# Shaping a minibinder for a DUF5615 domain

The target is a DUF5615 domain-containing protein from Bacteroidota.

Target sequence: MKFLCDVHISYKLVNRLILLGFECIHVNNILNNWNTTDNEICSFADAGGFVVITKDADFRDSFLVRNTPKKLIKINLGNISNAELMDIIETNLAAIVKLDGYDSFLVEVDKNRLSYIAK

Starting binder sequence: GKIITLDFDDPDALDSEEPIQIARYEATWDLYGWTARKNEALGELFEILATRSKRGDLISAAEVRRIVRRLERKYSVSMRGLTGVIIDVANQ

All structures and binding effects here are a prediction model's presumably reasonable guesses, not measurements.

## The pairing strand and its neighbors

Step 1 changes the binder's alanine 27 to arginine and alanine 50 to proline. Predicted binding is greatly reduced, so the start remains the parent sequence, on which the next edits are made. Ala27, in the binder's second strand, pairs with target Tyr116 through backbone hydrogen bonding, while Ala50, in its first helix, rests against target Gly101 and Tyr102. The variant cannot be placed reliably. Arginine may crowd the interface, and proline may distort the helix.

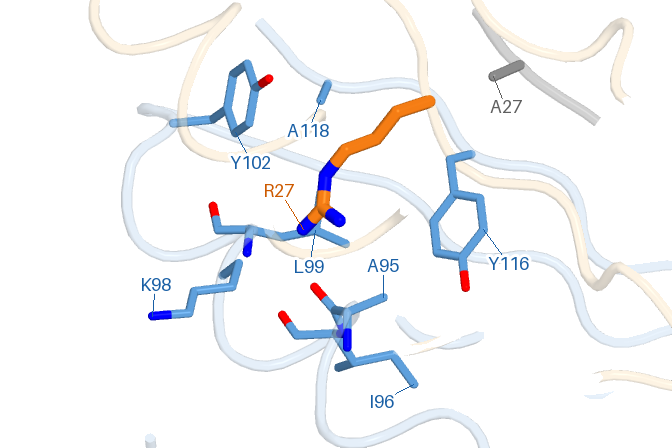
Alanine 27 to arginine, overlaid on the parent's pose, with the old side chain gray, the new one orange, and target residues including Leu99 and Tyr116 blue. These views use one predicted model apiece and draw its polar contacts as dashes; the discussion ignores those that don't recur across predictions.

Step 2 takes glutamate 26 to lysine and leucine 31 to glutamate. Computed binding goes down sharply, and neither edit is kept. In the parent sequence, Glu26 lies against target Ile117, and Leu31, in the loop after the strand, nestles against target Asn112, Arg113 and Leu114. No dependable binding arrangement emerges for the variant. Burying a charge in place of leucine could be costly, though the charge reversal at 26 may also contribute.

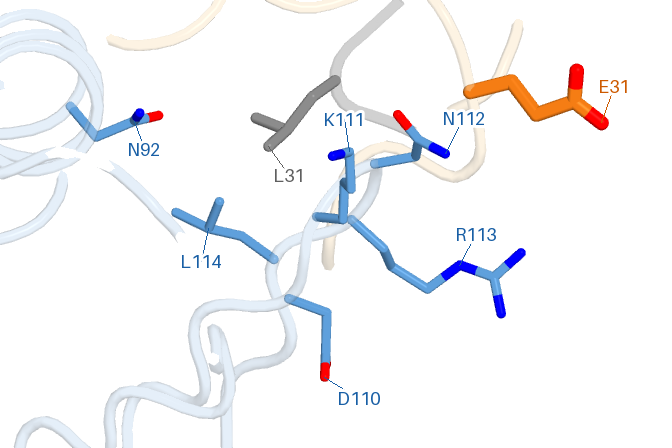
Leucine 31 to glutamate, overlaid on the parent's pose near target Asn112, Arg113 and Leu114.

In step 3, aspartate 30 goes to asparagine and tyrosine 32 to arginine. Predicted binding is essentially unchanged, and the parent sequence stays. Both original residues only graze target Asn112. Asn30 still does, while Arg32 has no lasting contact. Such marginal positions seem able to absorb changes in charge.

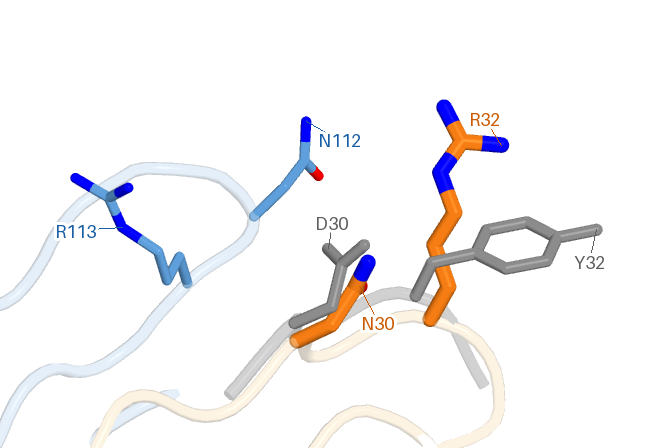
Aspartate 30 to asparagine and tyrosine 32 to arginine, beside target Asn112 and Arg113.

Step 4 pairs leucine 31 to alanine with leucine 42 to isoleucine. Predicted binding is reduced, and the pair is dropped. Ala31 keeps the backbone bond to target Asn112 but no longer reaches Leu114. On the helix, Leu42 sat against target Ala95 and Tyr116, whereas Ile42 only skims Ala95. Hydrogen bonds around target Asn92 also rearrange. Lost hydrophobic packing is a plausible cause, at either site.

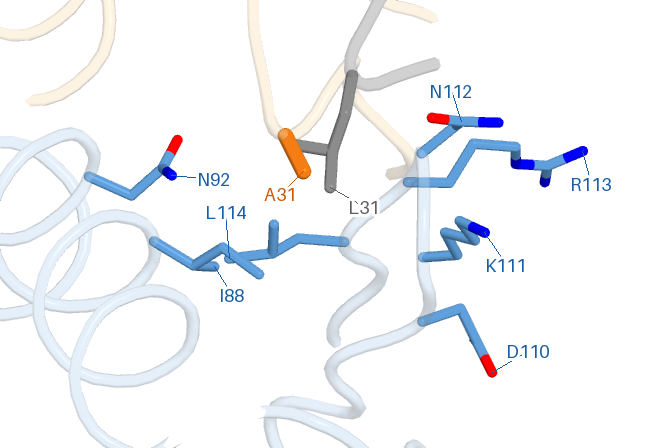
Leucine 31 to alanine, with target Ile88, Asn92, Asn112 and Leu114.

Step 5 changes alanine 27 to glycine and leucine 49 to lysine. Computed binding goes down a long way, leaving the parent sequence in place. The variant's position on the target is uncertain. Glycine could still bond to the backbone of target Tyr116, but its flexibility may weaken the strand. Leu49 only brushed target Tyr102, so any harm from lysine might arise within the binder's own fold.

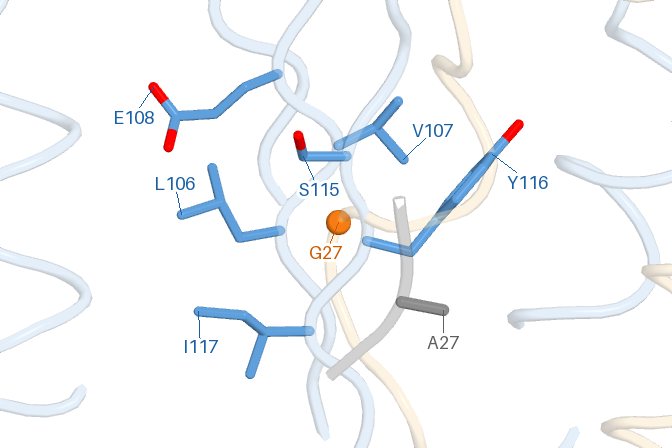
Alanine 27 to glycine, overlaid on the parent's pose beside target Ser115, Tyr116 and Ile117.

## Around target Tyr102 and Asn92

Step 6 changes tyrosine 25 to valine and alanine 36 to methionine. Predicted binding is greatly improved, and this becomes the parent sequence. Val25 preserves the backbone bond to target Ala118 and adds contact with Tyr102. On the helix, Met36 reaches target Thr91, where alanine had no stable partner. The binder's Ala27 also settles against target Tyr116. Valine favors strands and may let this one sit more snugly, although this step cannot separate the edits.

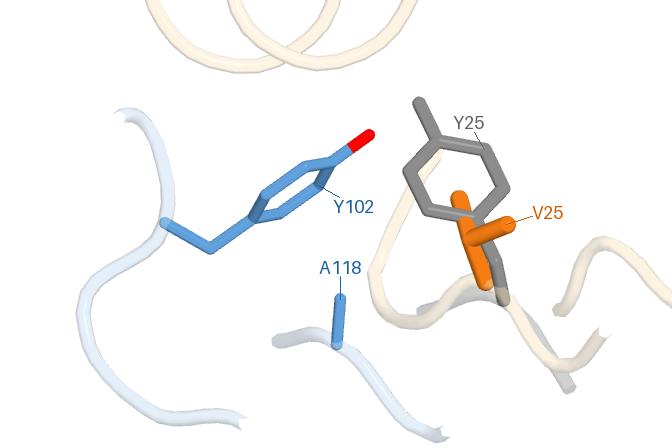
Tyrosine 25 to valine, with target Tyr102 and Ala118.

Step 7 takes tryptophan 29 to glutamine and serine 53 to methionine. Computed binding goes up, and both edits are carried forward. Gln29 keeps tryptophan's backbone bond to target Leu114, fits against Leu114 and Tyr116, and hydrogen-bonds to Asn92 and Tyr116. Met53, unlike serine, stretches from the helix to target Tyr102 and Lys119. An amide suited to polar partners and a longer nonpolar side chain may together outweigh the losses, which include binder Trp34's contact with target Asn92.

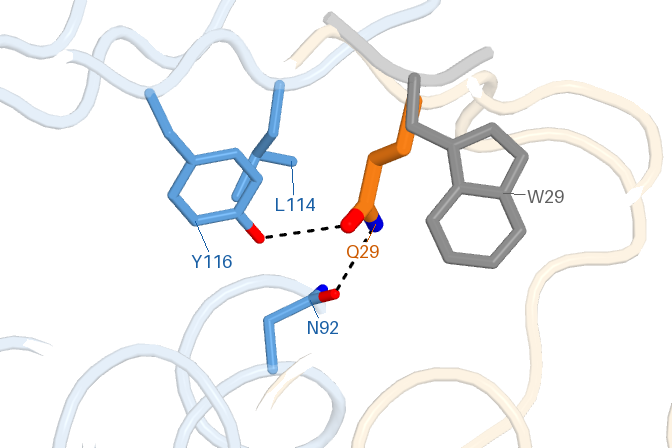
Tryptophan 29 to glutamine, among target Asn92, Leu114 and Tyr116.

In step 8, valine 25 goes to methionine and glycine 43 to leucine. Predicted binding is strongly reduced, so both are discarded. Met25 holds the backbone bond to target Ala118 but loses Tyr102. Leu43 presses on target Ala94, Ala95 and Lys98, which glycine scarcely met. Meanwhile, binder Gln29 loses its bond to target Asn92, and binder Leu31 leaves target Ile88. Bulk at 43 may wedge the helices apart, gaining local contact at the expense of the wider fit.

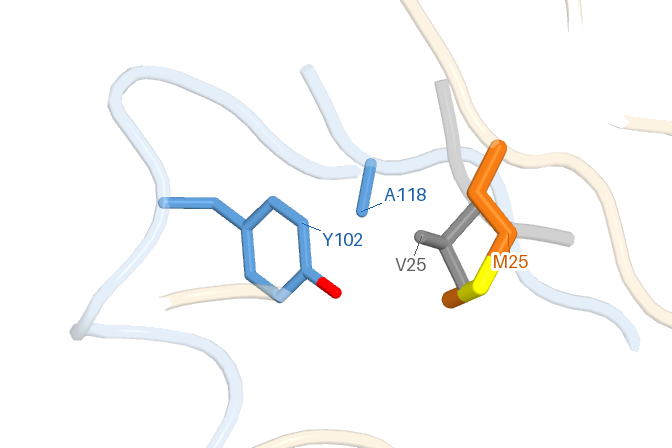
Valine 25 to methionine, with target Tyr102 and Ala118.

Step 9 combines asparagine 39 to leucine with phenylalanine 46 to histidine. Computed binding goes down, and the parent sequence stands. Asn39 hydrogen-bonded to target Asn92 and the backbone of Ala94 and Ala95. Leucine's side chain cannot, and simply leans on target Thr91 and Asn92. His46 still touches target Leu99 and bonds to Tyr102, but gives up phenylalanine's contacts with Ala95 and Tyr116. Either helix edit could be a mismatch, one putting a nonpolar group in a polar site and the other doing the reverse.

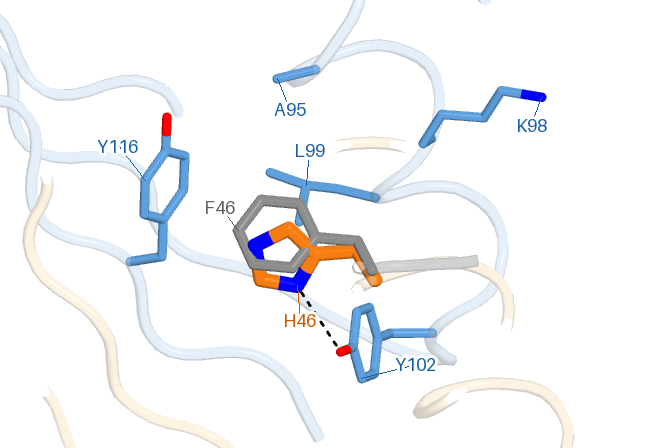
Phenylalanine 46 to histidine, among target Ala95, Leu99, Tyr102 and Tyr116.

## The helix face and its margins

Step 10 changes arginine 24 to glutamine and methionine 36 to tyrosine. Predicted binding is about the same, and neither is adopted. On the strand, Gln24 lies along target Ile117 and Lys119 as arginine did. Tyr36 retains target Thr91 but not the contact methionine has with Glu90 in the parent sequence. Neither the positive charge nor the methionine appears essential.

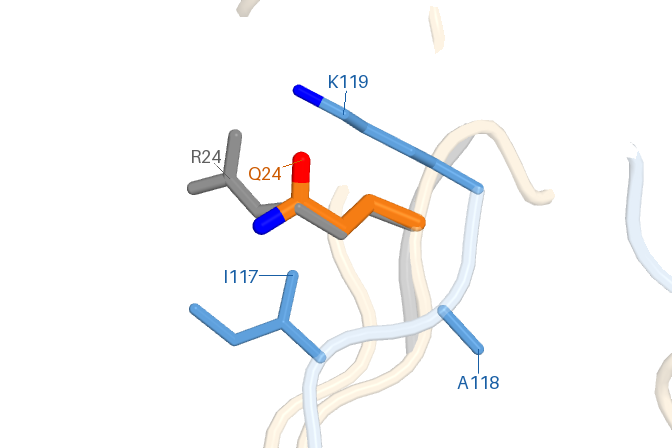
Arginine 24 to glutamine, alongside target Ile117, Ala118 and Lys119.

Step 11 takes glutamate 40 to valine and leucine 42 to valine. Computed binding holds level, so the parent sequence is retained. Either residue at 40 only grazes target Ala94. Val42 loses target Tyr116 but stays against Ala95, and binder Trp34 regains its bond to target Asn92. A smaller hydrophobic residue seems acceptable at 42, hinting that step 4 suffered from trimming Leu31 or from isoleucine's particular shape.

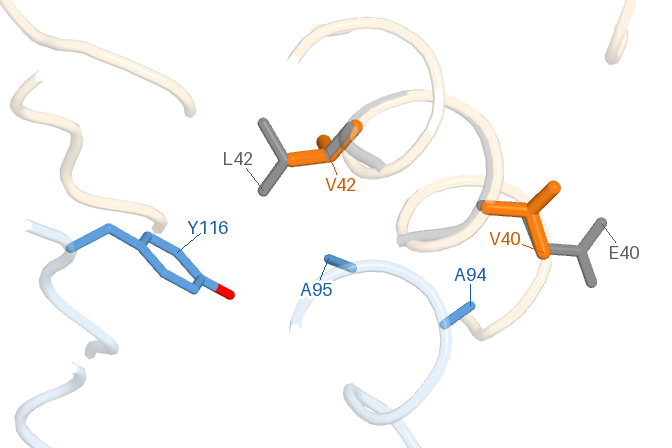
Leucine 42 to valine and glutamate 40 to valine, with target Ala94, Ala95 and Tyr116.

In step 12, phenylalanine 46 goes to leucine and leucine 49 to tyrosine. This leaves predicted binding roughly unchanged, and the edits are set aside. Leu46 maintains the backbone bond to target Tyr102 without the ring's packing against Ala95, Leu99 and Tyr116. Tyr49, like leucine, hardly meets target Tyr102. Binder Trp34 again bonds to target Asn92, but the contacts do not clearly explain why the lost packing costs so little.

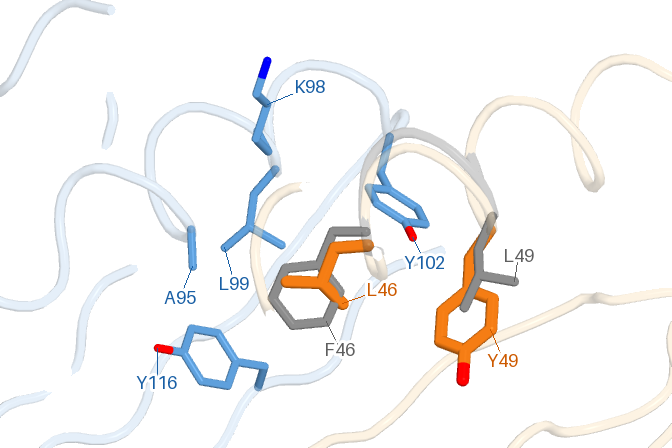
Phenylalanine 46 to leucine and leucine 49 to tyrosine, near target Leu99, Tyr102 and Tyr116.

Step 13 changes aspartate 30 to glutamate, glycine 43 to tyrosine and phenylalanine 46 to valine. Predicted binding is greatly reduced, and none is kept. There is no trustworthy placement from which to read new contacts. Asp30 was peripheral and position 46 tolerated leucine, so suspicion falls on tyrosine crowding target Ala94, Ala95 and Lys98. That would agree with step 8, although neither step isolates position 43.

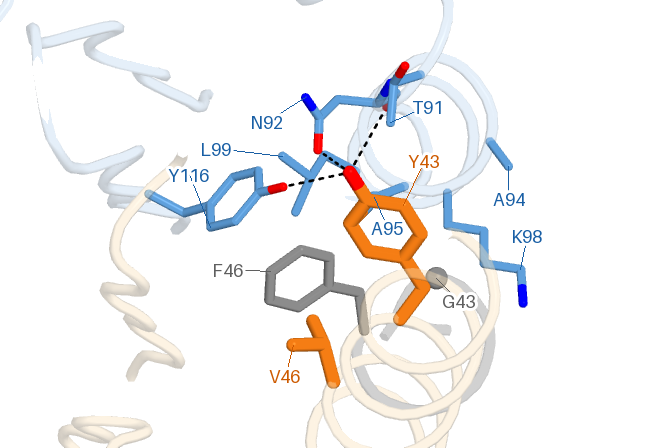
Phenylalanine 46 to valine and glycine 43 to tyrosine, with target Ala94, Ala95, Lys98 and Leu99.

Step 14 pairs phenylalanine 46 to isoleucine with glutamate 47 to asparagine. Computed binding scarcely moves, and the parent sequence stays. Ile46 fits against target Ala95, Lys98, Leu99 and Tyr102, apparently a fair substitute for the ring. Asn47 still touches target Lys98 but lacks glutamate's salt bridge. Salt bridges exposed to water often contribute little, which may be the case here.

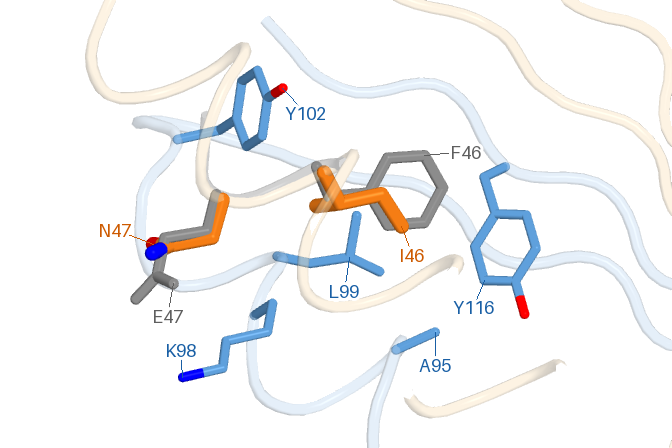
Phenylalanine 46 to isoleucine and glutamate 47 to asparagine, near target Ala95, Lys98, Leu99 and Tyr102.

## Near target Thr91 and along the strand

Step 15 changes tyrosine 32 to lysine, methionine 36 to alanine and glycine 84 to leucine. Predicted binding is improved, and all three enter the parent sequence. Lys32 loses tyrosine's faint touch on target Asn112. Ala36 gives up target Glu90 and only skims Thr91. Position 84, in the binder's third strand, has no persistent target contact before or after. The contacts do not explain the gain, which might come from the binder's own fold. Methionine's dispensability also points to Val25 as the likelier contributor in step 6.

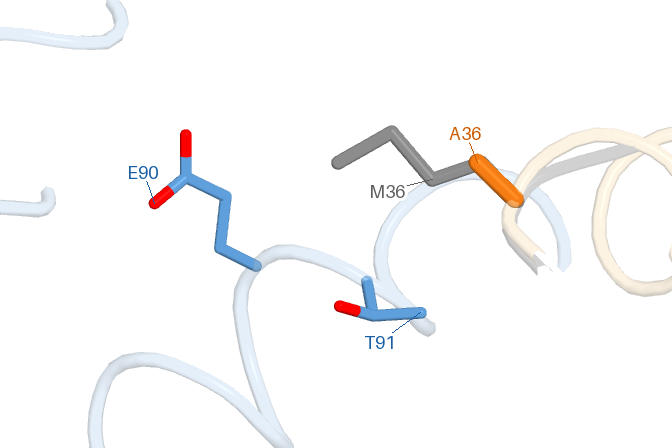
Methionine 36 to alanine, beside target Glu90 and Thr91.

Step 16 takes glutamine 29 to valine and asparagine 39 to serine. Predicted binding is effectively unchanged, so neither is carried forward. Val29 keeps the backbone bond to target Leu114 but loses glutamine's bonds to Asn92 and Tyr116. Ser39 hydrogen-bonds to target Asn92 and the backbone of Thr91 and Ala95, and binder Trp34 bonds to Asn92 too. This polar patch seems open to more than one arrangement of partners.

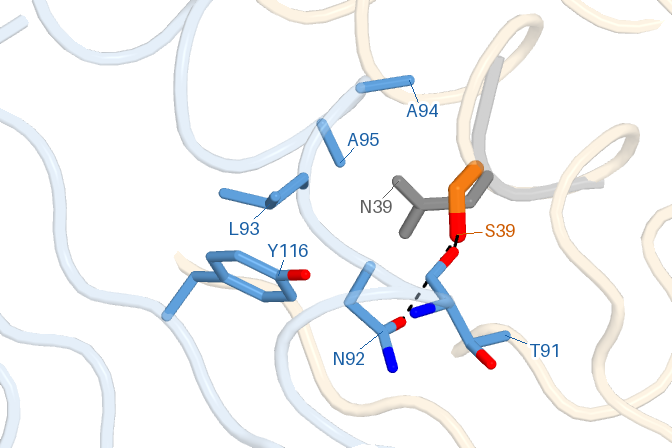
Asparagine 39 to serine, with target Thr91, Asn92, Ala94 and Ala95.

In step 17, arginine 24 goes to glutamate and leucine 49 to lysine. Computed binding goes down, and the edits are dropped. Glu24 still lies against target Ile117 and Lys119, and Lys49 still brushes target Tyr102. Binder Val25 loses its contact with that tyrosine, but it also did so in step 16 without penalty, so the contacts give no clear reason. Both variants carrying Lys49 fare worse, making it a suspect, though it never appears alone.

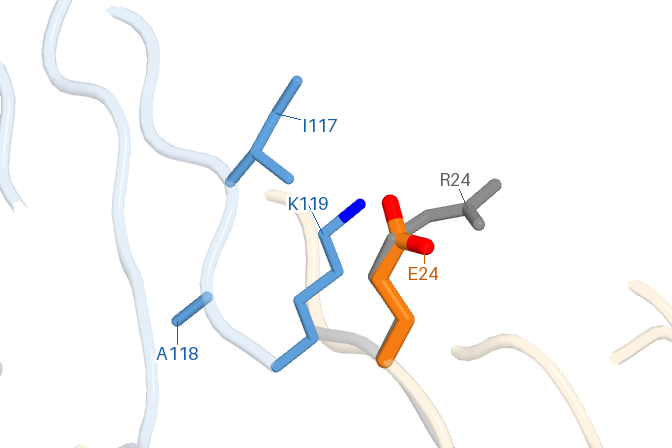
Arginine 24 to glutamate, alongside target Ile117, Ala118 and Lys119.

## The whole interface

The best design overall comes from step 15, with predicted binding greatly improved over the start. It carries tyrosine 25 to valine, tryptophan 29 to glutamine, tyrosine 32 to lysine, serine 53 to methionine and glycine 84 to leucine. Position 36 is back to alanine.

Final binder sequence: GKIITLDFDDPDALDSEEPIQIARVEATQDLKGWTARKNEALGELFEILATRMKRGDLISAAEVRRIVRRLERKYSVSMRGLTLVIIDVANQ

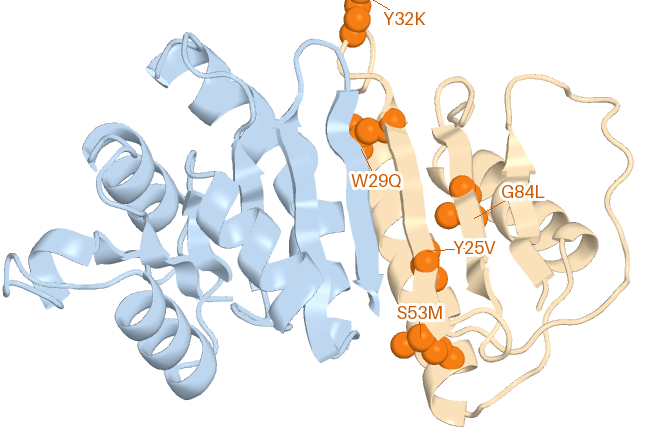
The final complex, with the target pale blue, the binder pale orange, and side chains that differ from the start as orange spheres.

The predictions favor a binder whose backbone at 25, 27, 29 and 31 pairs with target Ala118, Tyr116, Leu114 and Asn112. Side-chain preferences are inferences, since the edits come in groups. They point to compact valine at 25, alanine at 27 and hydrophobic leucine at 31. Near target Asn92, they favor hydrogen-bonding partners, supplied by binder Gln29 and Asn39 or, about equally, by Ser39 and Trp34 when 29 is valine.

On the binder's helix, the favored pattern is leucine or valine at 42, glycine at 43, phenylalanine, leucine or isoleucine at 46, and methionine at 53 reaching target Tyr102. The predictions argue against bulk at 43, arginine or glycine at 27, a charged or shortened side chain at 31, and proline in the helix. More tentatively, they disfavor leucine at 39, histidine at 46 and lysine at 49.